Editing an antibody Fv against a Sphingomonas head decoration protein

The surface this antibody covers on the Sphingomonas head decoration protein is built from strands, loops and a short stretch of helix. It mixes charged side chains with exposed hydrophobic ones.

Target sequence: MALTPTPYGNNPFQPGVAQDVFIPDQLIADPRLILTHGQRTITGGAYYKRGTVLGRITASNKLTIATAAANDGSQTPVEILADDVDATAGDVNGGTYGGGEFNANAVILGAGITLAAARDALAANRIFLRTPVSAADPT

Starting design: VH: QVQLQQSGAELVKPGASVKLSCKASGYTLTDSIINWVRQRPEQGLEWIGWILLDEGITQYNEKFKGKATLTTDTSSSTAYMQLSRLTSEDSAVYFCARDRFDKILDYWGQGTLVTVSA VL: DIVMTQSPATLSVTPGDRVSLSCRASQSIFNDLHWYQQKSHESPRLLIKYASESMSGIPSRFSGSGSGSDFTLSINSVEPEDVGVYYCQNADGKPFTFGAGTKLELK

The predicted pose of the binder on its target:
């Protein structure tokens, strides 16, 4: 008889609740110390997924995906998008993370933004990208 | 109980340096940020900078670069601020304040009075 | 730097008065605005975070409102122990900046 626990992504009982698929979210590294902003304007004409690293456009104070080629201020990472937003038809309000500890492997970087550059820039806003702790030490 | 215990008052001459301390206790300190704020007589509050207590990562108000240097001693859970080349304009109360990654200064030390006098 | 402008500079009140303290930012800071109270010879005390969220243990007579660049701290019935200076803080820009304060005093 197998003793291995069944992996869980299913709940056999959901009385009165549609299964929102609860897939363990790897973006947040420490849920106790998180700053969330709910009053951000997201621009850029695209669909953006949760975990997108955002820059701020200086002239308008709006956020969009940070890219290295930008020259309007948004080339510098400042916050992380908290939920998927659809800005394809115009600017939308979206929530962001403005502080805390986050999984470096789960963020979404715009064109030309390296993880090292994002880590450095986000740290200025108290957003610290961490890597998972290794269970083994080869040395 | 959260405590930020700051070092005692300093009376120094112009041109001197001083090193102020802020010892943190009563909470989980490994991911703690300490901010430093200056309050000059009859004036408001000025943010100097912050330091991540565990790793020593810092950010400075540009106005205080070259004036203030922030360091930590993680074994004693203490943040330090060195102020260099003091003038009478640097006479103030200097506060340290806790920041739990949320840009909120939710607990403040008692302040350290620095008096620069010839 | 984002300039925070507080008005009035001094507010003379009678206990029981309803008062409002104004704070204006030189550009939008979303709701990244905090209010502090500093009584004579004390450290600042955080009252309201993120424009409107009261800290635990703060009397219910204190409330905050506003977003963008215009913010208000309200005290719906001033008590004698509320005497002190009230500071607003920009927490959006770099550097953090404070207003010059509003001194609340008794007539």
């Amino acid at each position: 008889m197998a003793l291995t626990p069944t992996p869980y992504g299913n709940n056999p009982f959901q009385p009165g609740v549609a299964q929102d698929v609860f897939i363990p979210d790897q973006l947040i590294a420490d849920p106790r110390l998180i700053l969330t902003h709910g009053q951000r304007t997201i621009t850029g004409g695209a669909y953006y997924k949760r975990g997108t690293v955002l820059g701020r456009i200086t002239a308008s104070n709006k956020l969009t995906i940070a890219t290295a080629a930008a020259n309007d201020g948004s080339q510098t990472p400042v916050e992380i998008l908290a939920d998927d937003v659809d800005a394809t038809a115009g600017d939308v309000n979206g929530g962001t993370y403005g502080g805390g500890e986050f999984n470096a492997n789960a963020v979404i970087l715009g064109a030309g933004i390296t993880l090292a550059a994002a880590r450095d820039a986000l740290a200025a806003n108290r957003i610290f990208l961490r890597t998972p702790v290794s269970a083994a030490d080869p040395t | 109980q959260v405590q930020l215990q700051q070092s005692g008052a300093e009376l120094v001459k112009p041109g001197a340096s001083v090193k102020l301390s802020c010892k943190a206790s009563g909470y989980t300190l490994t991911d703690s940020i300490i901010n430093w704020v200056r309050q000059r007589p009859e004036q408001g509050l000025e943010w100097i900078g912050w330091i991540l207590l565990d790793e020593g990562i810092t950010q400075y108000n540009e106005k205080f670069k070259g004036k203030a240097t922030l360091t930590t001693d993680t074994s004693s859970s203490t943040a330090y601020m060195q102020l260099s080349r003091l003038t009478s304009e640097d006479s103030a109360v200097y506060f340290c304040a806790r920041d739990r990654f949320d840009k909120i200064l939710d607990y403040w030390g008692q302040g350290t009075l620095v008096t620069v006098s010839a | 730097d984002i300039v925070m402008t507080q008005s009035p500079a001094t507010l003379s009140v009678t206990p029981g008065d309803r008062v409002s303290l104004s704070c204006r930012a030189s550009q939008s800071i979303f709701n990244d605005l905090h209010w502090y109270q500093q009584k004579s010879h004390e450290s600042p005390r955080l009252l309201i975070k993120y424009a409107s969220e009261s800290m635990s243990g703060i009397p219910s007579r204190f409330s905050g409102s506003g977003s963008g660049s215009d913010f208000t701290l309200s005290i719906n019935s001033v008590e004698p122990e509320d005497v002190g200076v009230y500071y607003c803080q920009n927490a959006d820009g770099k550097p953090f900046t404070f207003g010059a304060g509003t001194k609340l005093e008794l007539k």

All structures and outcomes here are inferred from computation, not measured. Numbering runs sequentially along each chain. Binder residues are marked VH or VL, and unmarked residues belong to the target. Each trial starts from the best design so far, the incumbent, and is compared with it.

Trial 1. VL Phe96→Glu replaces a ring that rests against target Arg126. The predicted effect on affinity is beneficial, and the edit joins the incumbent. The glutamate forms a salt bridge with Arg126, which already pairs with VH Asp99. A second carboxylate probably suits this positive side chain better than the ring does.

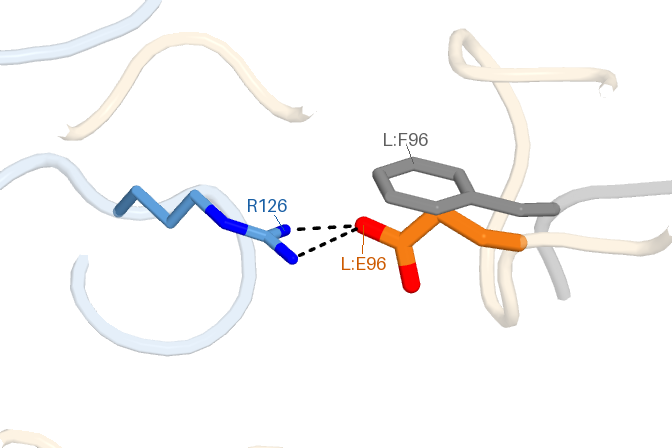
VL Phe96→Glu beside Arg126, with the old side chain in gray, the new one in orange and the target in blue. Dashes in these pictures mark polar contacts in a single prediction; some don't hold up in repeat predictions, and the text doesn't count them.

Trial 2. VL Asp92→Leu removes an acid that pairs with Arg40 and Arg56 but lies near Glu79. The edit is modelled as neutral toward the target, so the incumbent stays. Leucine only grazes Arg56 and Asn125. Relief from repulsion by Glu79 may offset the lost salt bridges.

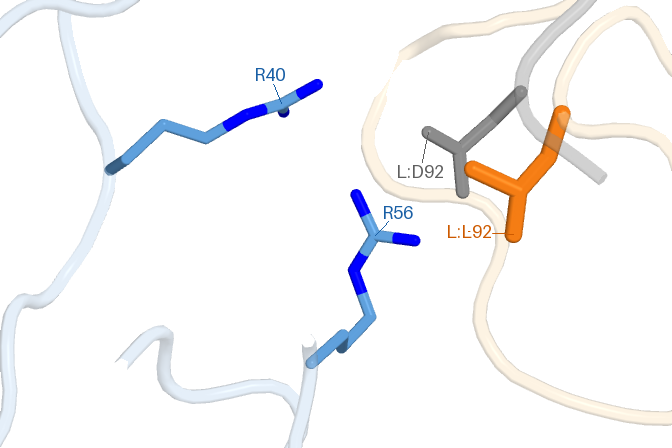
VL Asp92→Leu with target Arg40 and Arg56.

Trial 3. VH Trp50→Tyr changes a ring lying against Ala124, Arg126 and Phe128, while VH Asp54→Lys changes a residue with no lasting target contact. Once both are introduced, the predicted interaction strengthens, and both are kept. The tyrosine hydrogen-bonds to the Ala123 backbone and touches Ala123, Arg126 and Phe128. The lysine pairs with Glu101, though near Arg130, and VH Gln59 gains hydrogen bonds to Asp120. These polar contacts plausibly help, but neither edit can take sole credit.

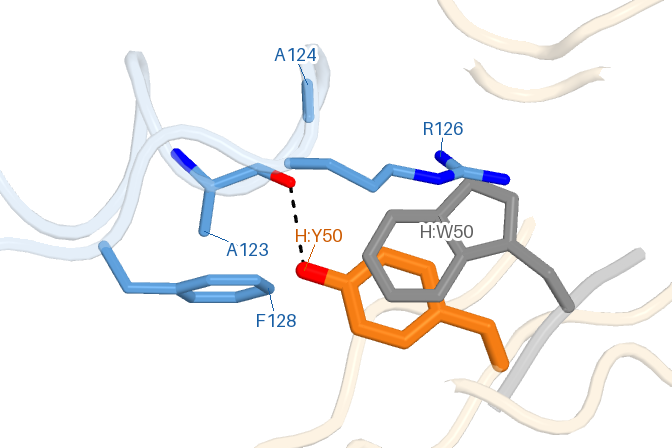
VH Trp50→Tyr with target Ala123, Ala124, Arg126 and Phe128.

Trial 4. VH Phe101→Arg replaces a ring nestled among Leu33, Gly100, Glu101 and Phe128, and VL Tyr50→Arg replaces one that skims Leu35. No effect on affinity is expected, and neither is kept. VH Arg101 still touches Leu33 and pairs with Glu101, while VH Lys54 loses that partner, so one salt bridge may simply replace another. VL Arg50 stays peripheral.

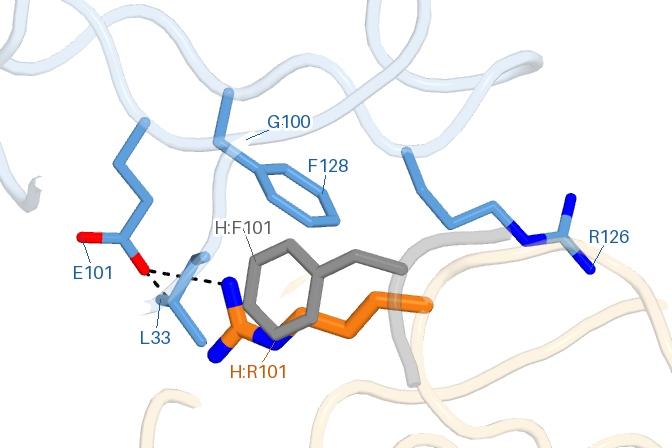
VH Phe101→Arg with target Leu33, Gly100, Glu101, Arg126 and Phe128.

Trial 5. VH Lys54→Ala removes the partner of Glu101, and VH Lys103→Leu alters a residue that hydrogen-bonds to Asn125 and lies along it and Arg126. The pair is computed to be unfavorable and is dropped. Alanine makes no lasting contact, while leucine keeps the packing without the hydrogen bond. Either lost polar contact could be responsible.

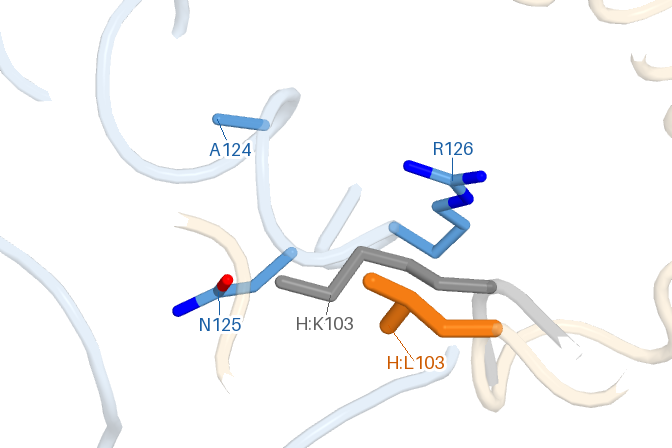
VH Lys103→Leu with target Ala124, Asn125 and Arg126.

Trial 6. VH Asp102→Ala trims a residue that just reaches Leu35, and VL Phe30→Tyr adds a hydroxyl to a ring touching Arg40, Arg56 and Asn61. With both in place, the modelled interaction weakens, and the incumbent stands. The tyrosine trades Arg56 for a hydrogen bond to the Asn61 backbone, VL Asp32 pairs with Arg40, and VH Phe101 slips off Glu101. These mixed changes offer no clear explanation.

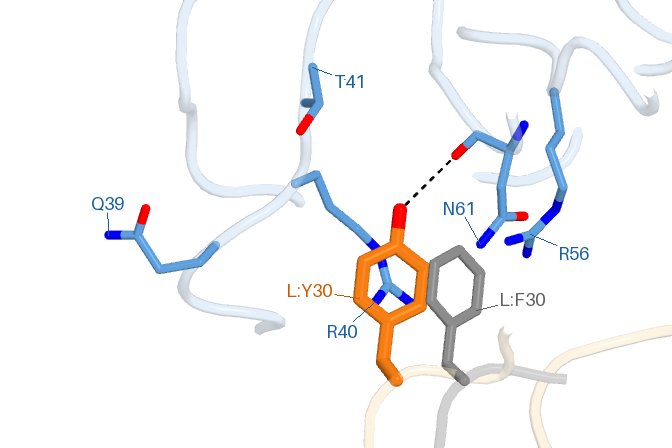
VL Phe30→Tyr with target Gln39, Arg40, Thr41, Arg56 and Asn61.

Trial 7. VH Ile33→Val shortens a side chain touching Arg126 and Phe128, and VH Lys103→Ser shortens the one along Asn125 and Arg126. The expected effect on affinity is negligible, so neither carries forward. Valine keeps only Phe128, serine hydrogen-bonds to Arg126, and VL Lys94 takes over bonding to Asn125. The new contacts may compensate for the old.

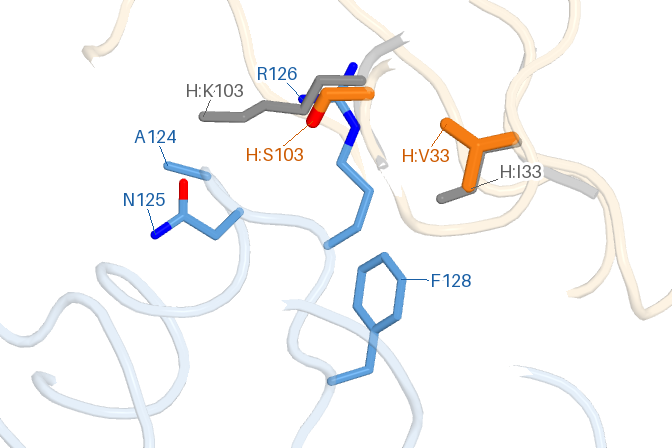
VH Lys103→Ser and VH Ile33→Val with target Ala124, Asn125, Arg126 and Phe128.

Trial 8. VH Tyr50→Val removes the ring contacting Ala123, Arg126 and Phe128, and VL Phe30→Leu removes the one against Arg40, Arg56 and Asn61. Against this target the pair is predicted to be unfavorable, and it is set aside. Valine reaches only Arg126, with no backbone hydrogen bond, and leucine loses Arg40. Reduced packing at either site is a likely cause.

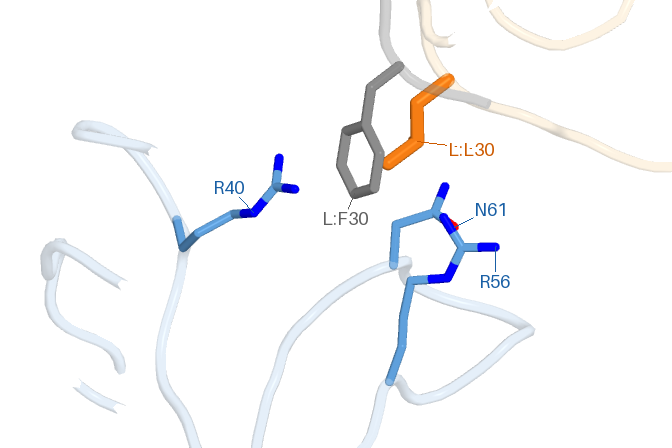
VL Phe30→Leu with target Arg40, Arg56 and Asn61.

Trial 9. VH Asn35→Gln lengthens a hydrogen-bond partner of Arg126, and VH Phe101→Tyr extends the ring among Leu33, Gly100, Glu101 and Phe128. Once they are introduced, the predicted interaction weakens sharply, and both are discarded. Both residues keep their contacts, and the tyrosine even adds a hydrogen bond to Glu101. However, VH Asp99 no longer packs against Arg126, and VH Gln59 loses a hydrogen bond to Asp120. Crowding is possible, but the contacts hardly explain so large a drop.

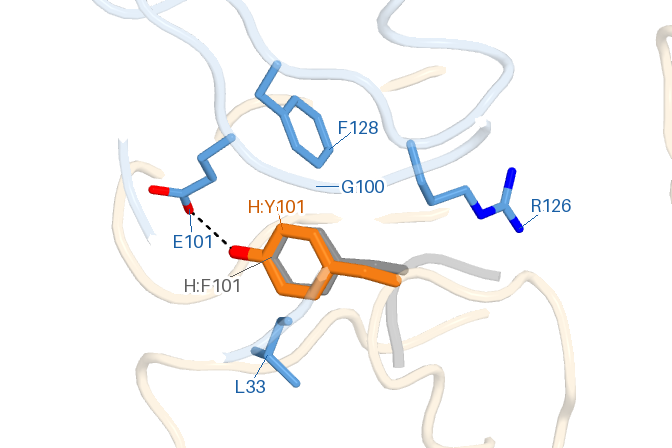
VH Phe101→Tyr with target Leu33, Gly100, Glu101, Arg126 and Phe128.

Trial 10. VL Phe30→Tyr, this time alone, alters the ring against Arg40, Arg56 and Asn61. No effect on affinity is predicted, and the incumbent remains. Again the tyrosine exchanges Arg56 for a bond to the Asn61 backbone, apparently an even trade. The loss in trial 6 therefore seems to involve VH Asp102→Ala, alone or in combination.

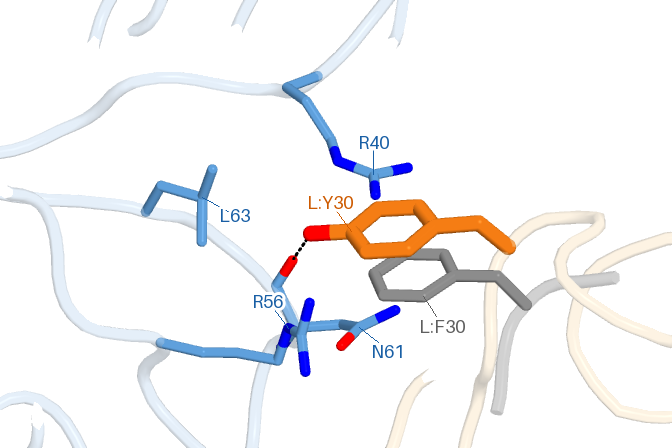
VL Phe30→Tyr with target Arg40, Arg56, Asn61 and Leu63.

Trial 11. VH Ile33→Glu puts a charge where the binder touches Arg126 and Phe128, and VH Phe101→Trp enlarges the ring beside Leu33, Gly100, Glu101 and Phe128. The pair is modelled as strongly unfavorable and is not kept. The binder can no longer be placed reliably on the target, so there are no contacts to interpret. A buried charge and an oversized ring are both only guesses.

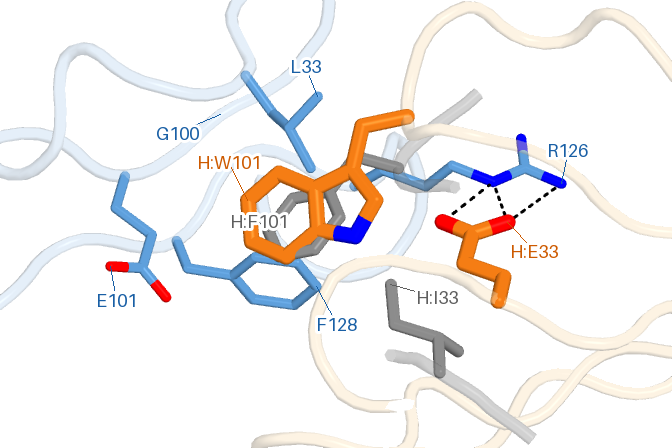
VH Phe101→Trp and VH Ile33→Glu with target Leu33, Gly100, Glu101, Arg126 and Phe128.

Trial 12. VH Arg100→Gly deletes a side chain that brushes Leu33, and VL Phe30→Ile replaces the ring on Arg40, Arg56 and Asn61. With these edits, the computed interaction persists essentially unaltered, and neither is adopted. Glycine has no stable contact, and isoleucine keeps only Asn61. A ring at VL 30 thus looks dispensable, which casts suspicion on VH Tyr50→Val in trial 8.

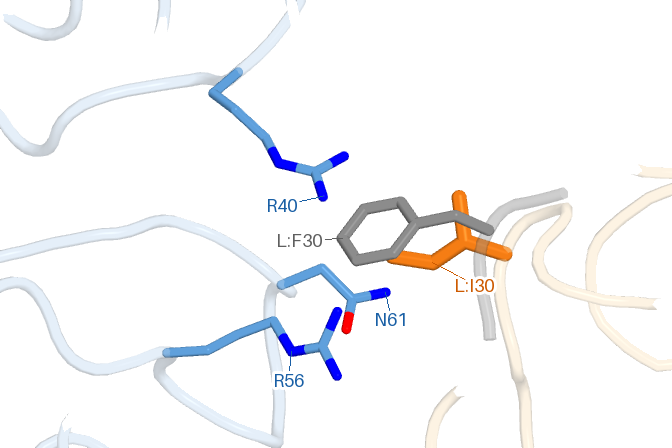
VL Phe30→Ile with target Arg40, Arg56 and Asn61.

Trial 13. VL Phe30→Tyr and VL Asp92→Leu together change the ring on Arg40, Arg56 and Asn61 and the acid now paired with Arg56. The predicted effect on affinity is beneficial, and both enter the incumbent. The tyrosine bonds to the Asn61 backbone, leucine settles against Arg56, and VL Asp32 pairs with Arg40. That bridge also forms in trials 5, 6 and 9, so it guarantees nothing. Each edit is neutral alone, although VL Asp92→Leu is tested singly only on an earlier incumbent. They may cooperate, with leucine covering the arginine that tyrosine leaves.

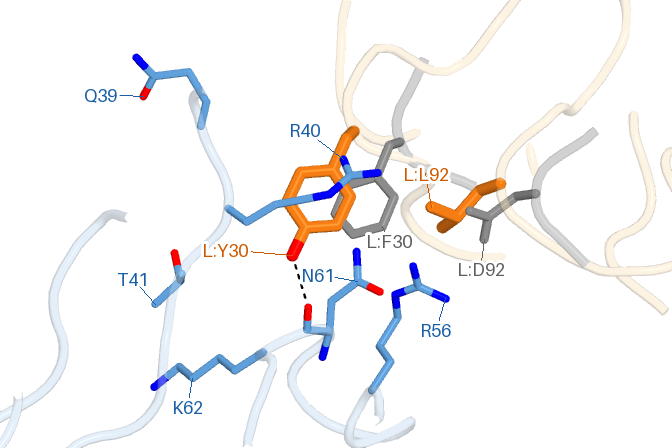
VL Phe30→Tyr and VL Asp92→Leu with target Gln39, Arg40, Thr41, Arg56, Asn61 and Lys62.

Trial 14. VH Lys103→Glu reverses the charge of the residue bonded to Asn125 and lying along Arg126. The edit is computed to be neutral and is left behind. Glutamate touches Arg126 without forming a salt bridge, and VL Lys94 again picks up Asn125, perhaps cushioning the change.

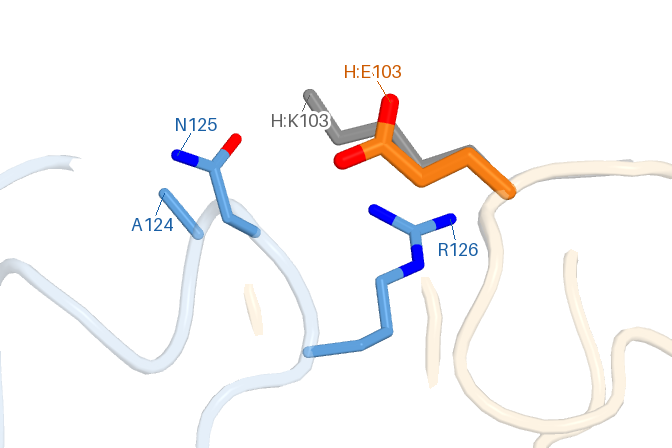
VH Lys103→Glu with target Ala124, Asn125 and Arg126.

Trial 15. VH Tyr50→Val, on its own, removes the ring that bonds to the Ala123 backbone and covers Arg126 and Phe128. Once it is introduced, the predicted interaction weakens greatly, so the tyrosine stays. Valine retains only Arg126, and is probably too short to span the gap between the helix and Phe128.

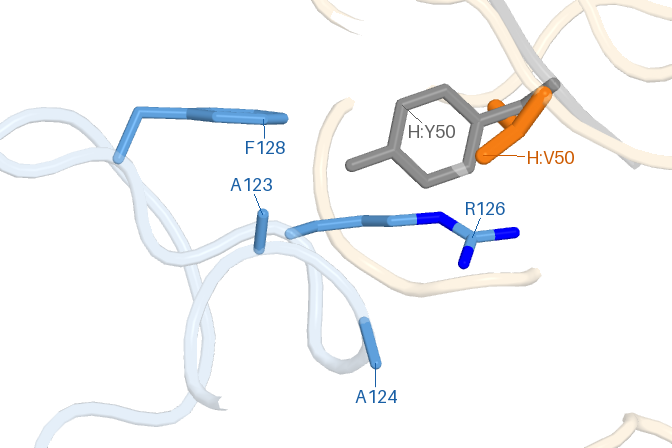
VH Tyr50→Val with target Ala123, Ala124, Arg126 and Phe128.

Trial 16. VH Asp31→Asn neutralizes an acid that pairs with Arg32, touches Leu33 and sits near Asp30. No effect on affinity is expected, and the incumbent holds. Asparagine makes only glancing contacts, and VH Lys54 moves away from both Glu101 and Arg130. Lost attractions and relieved repulsions may roughly cancel.

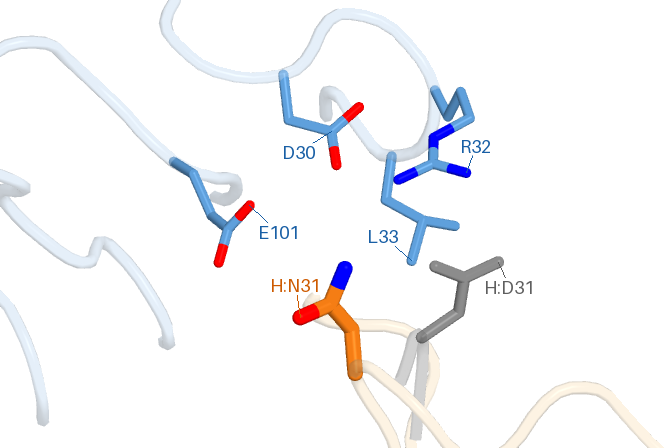
VH Asp31→Asn with target Asp30, Arg32, Leu33 and Glu101.

The best design overall comes from trial 13 and carries VH Trp50→Tyr, VH Asp54→Lys, VL Phe30→Tyr, VL Asp92→Leu and VL Phe96→Glu. It is predicted to bind far better than the starting design, and its interface is modelled with confidence.

Final design: VH: QVQLQQSGAELVKPGASVKLSCKASGYTLTDSIINWVRQRPEQGLEWIGYILLKEGITQYNEKFKGKATLTTDTSSSTAYMQLSRLTSEDSAVYFCARDRFDKILDYWGQGTLVTVSA VL: DIVMTQSPATLSVTPGDRVSLSCRASQSIYNDLHWYQQKSHESPRLLIKYASESMSGIPSRFSGSGSGSDFTLSINSVEPEDVGVYYCQNALGKPETFGAGTKLELK

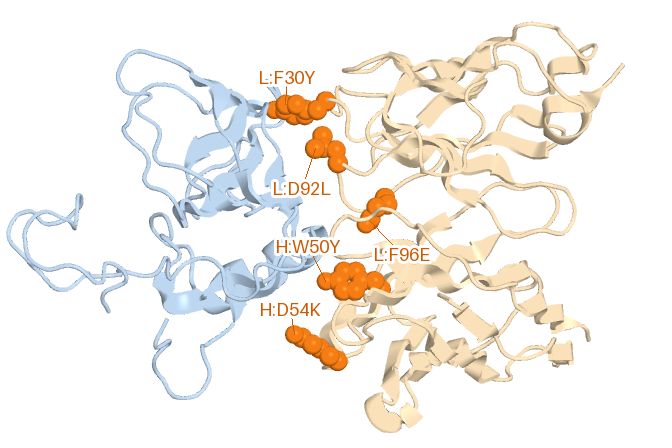
The whole final complex, with the target in pale blue, the binder in pale orange and the side chains that differ from the start as orange spheres.

The predictions favor a binder organized around target Arg126 and Phe128. Arg126 is best served by acidic and polar partners: VL Glu96, the one edit that helps by itself, alongside VH Asp99 and VH Asn35. Phe128 sits among hydrophobic side chains at VH 33, 50, 52, 57 and 101. The clearest need is an aromatic ring at VH 50, where tyrosine also reaches the Ala123 backbone.

Toward the edges, the predictions favor VL Tyr30 and VL Leu92 as a pair over Arg40, Arg56 and Asn61. VH Lys54 opposite Glu101 belongs to another favorable pair, though its salt bridge can disappear without a net cost. VH 31, 100 and 103 tolerate some changes but show no gain.

Above all, the predictions argue against shrinking VH 50 to valine. They also strongly disfavor a larger ring at VH 101 combined with glutamine at VH 35 or glutamate at VH 33. Less severe, but still worth avoiding, are alanine at VH 102 alongside VL Tyr30, and replacing both VH Lys54 and VH Lys103 with nonpolar residues.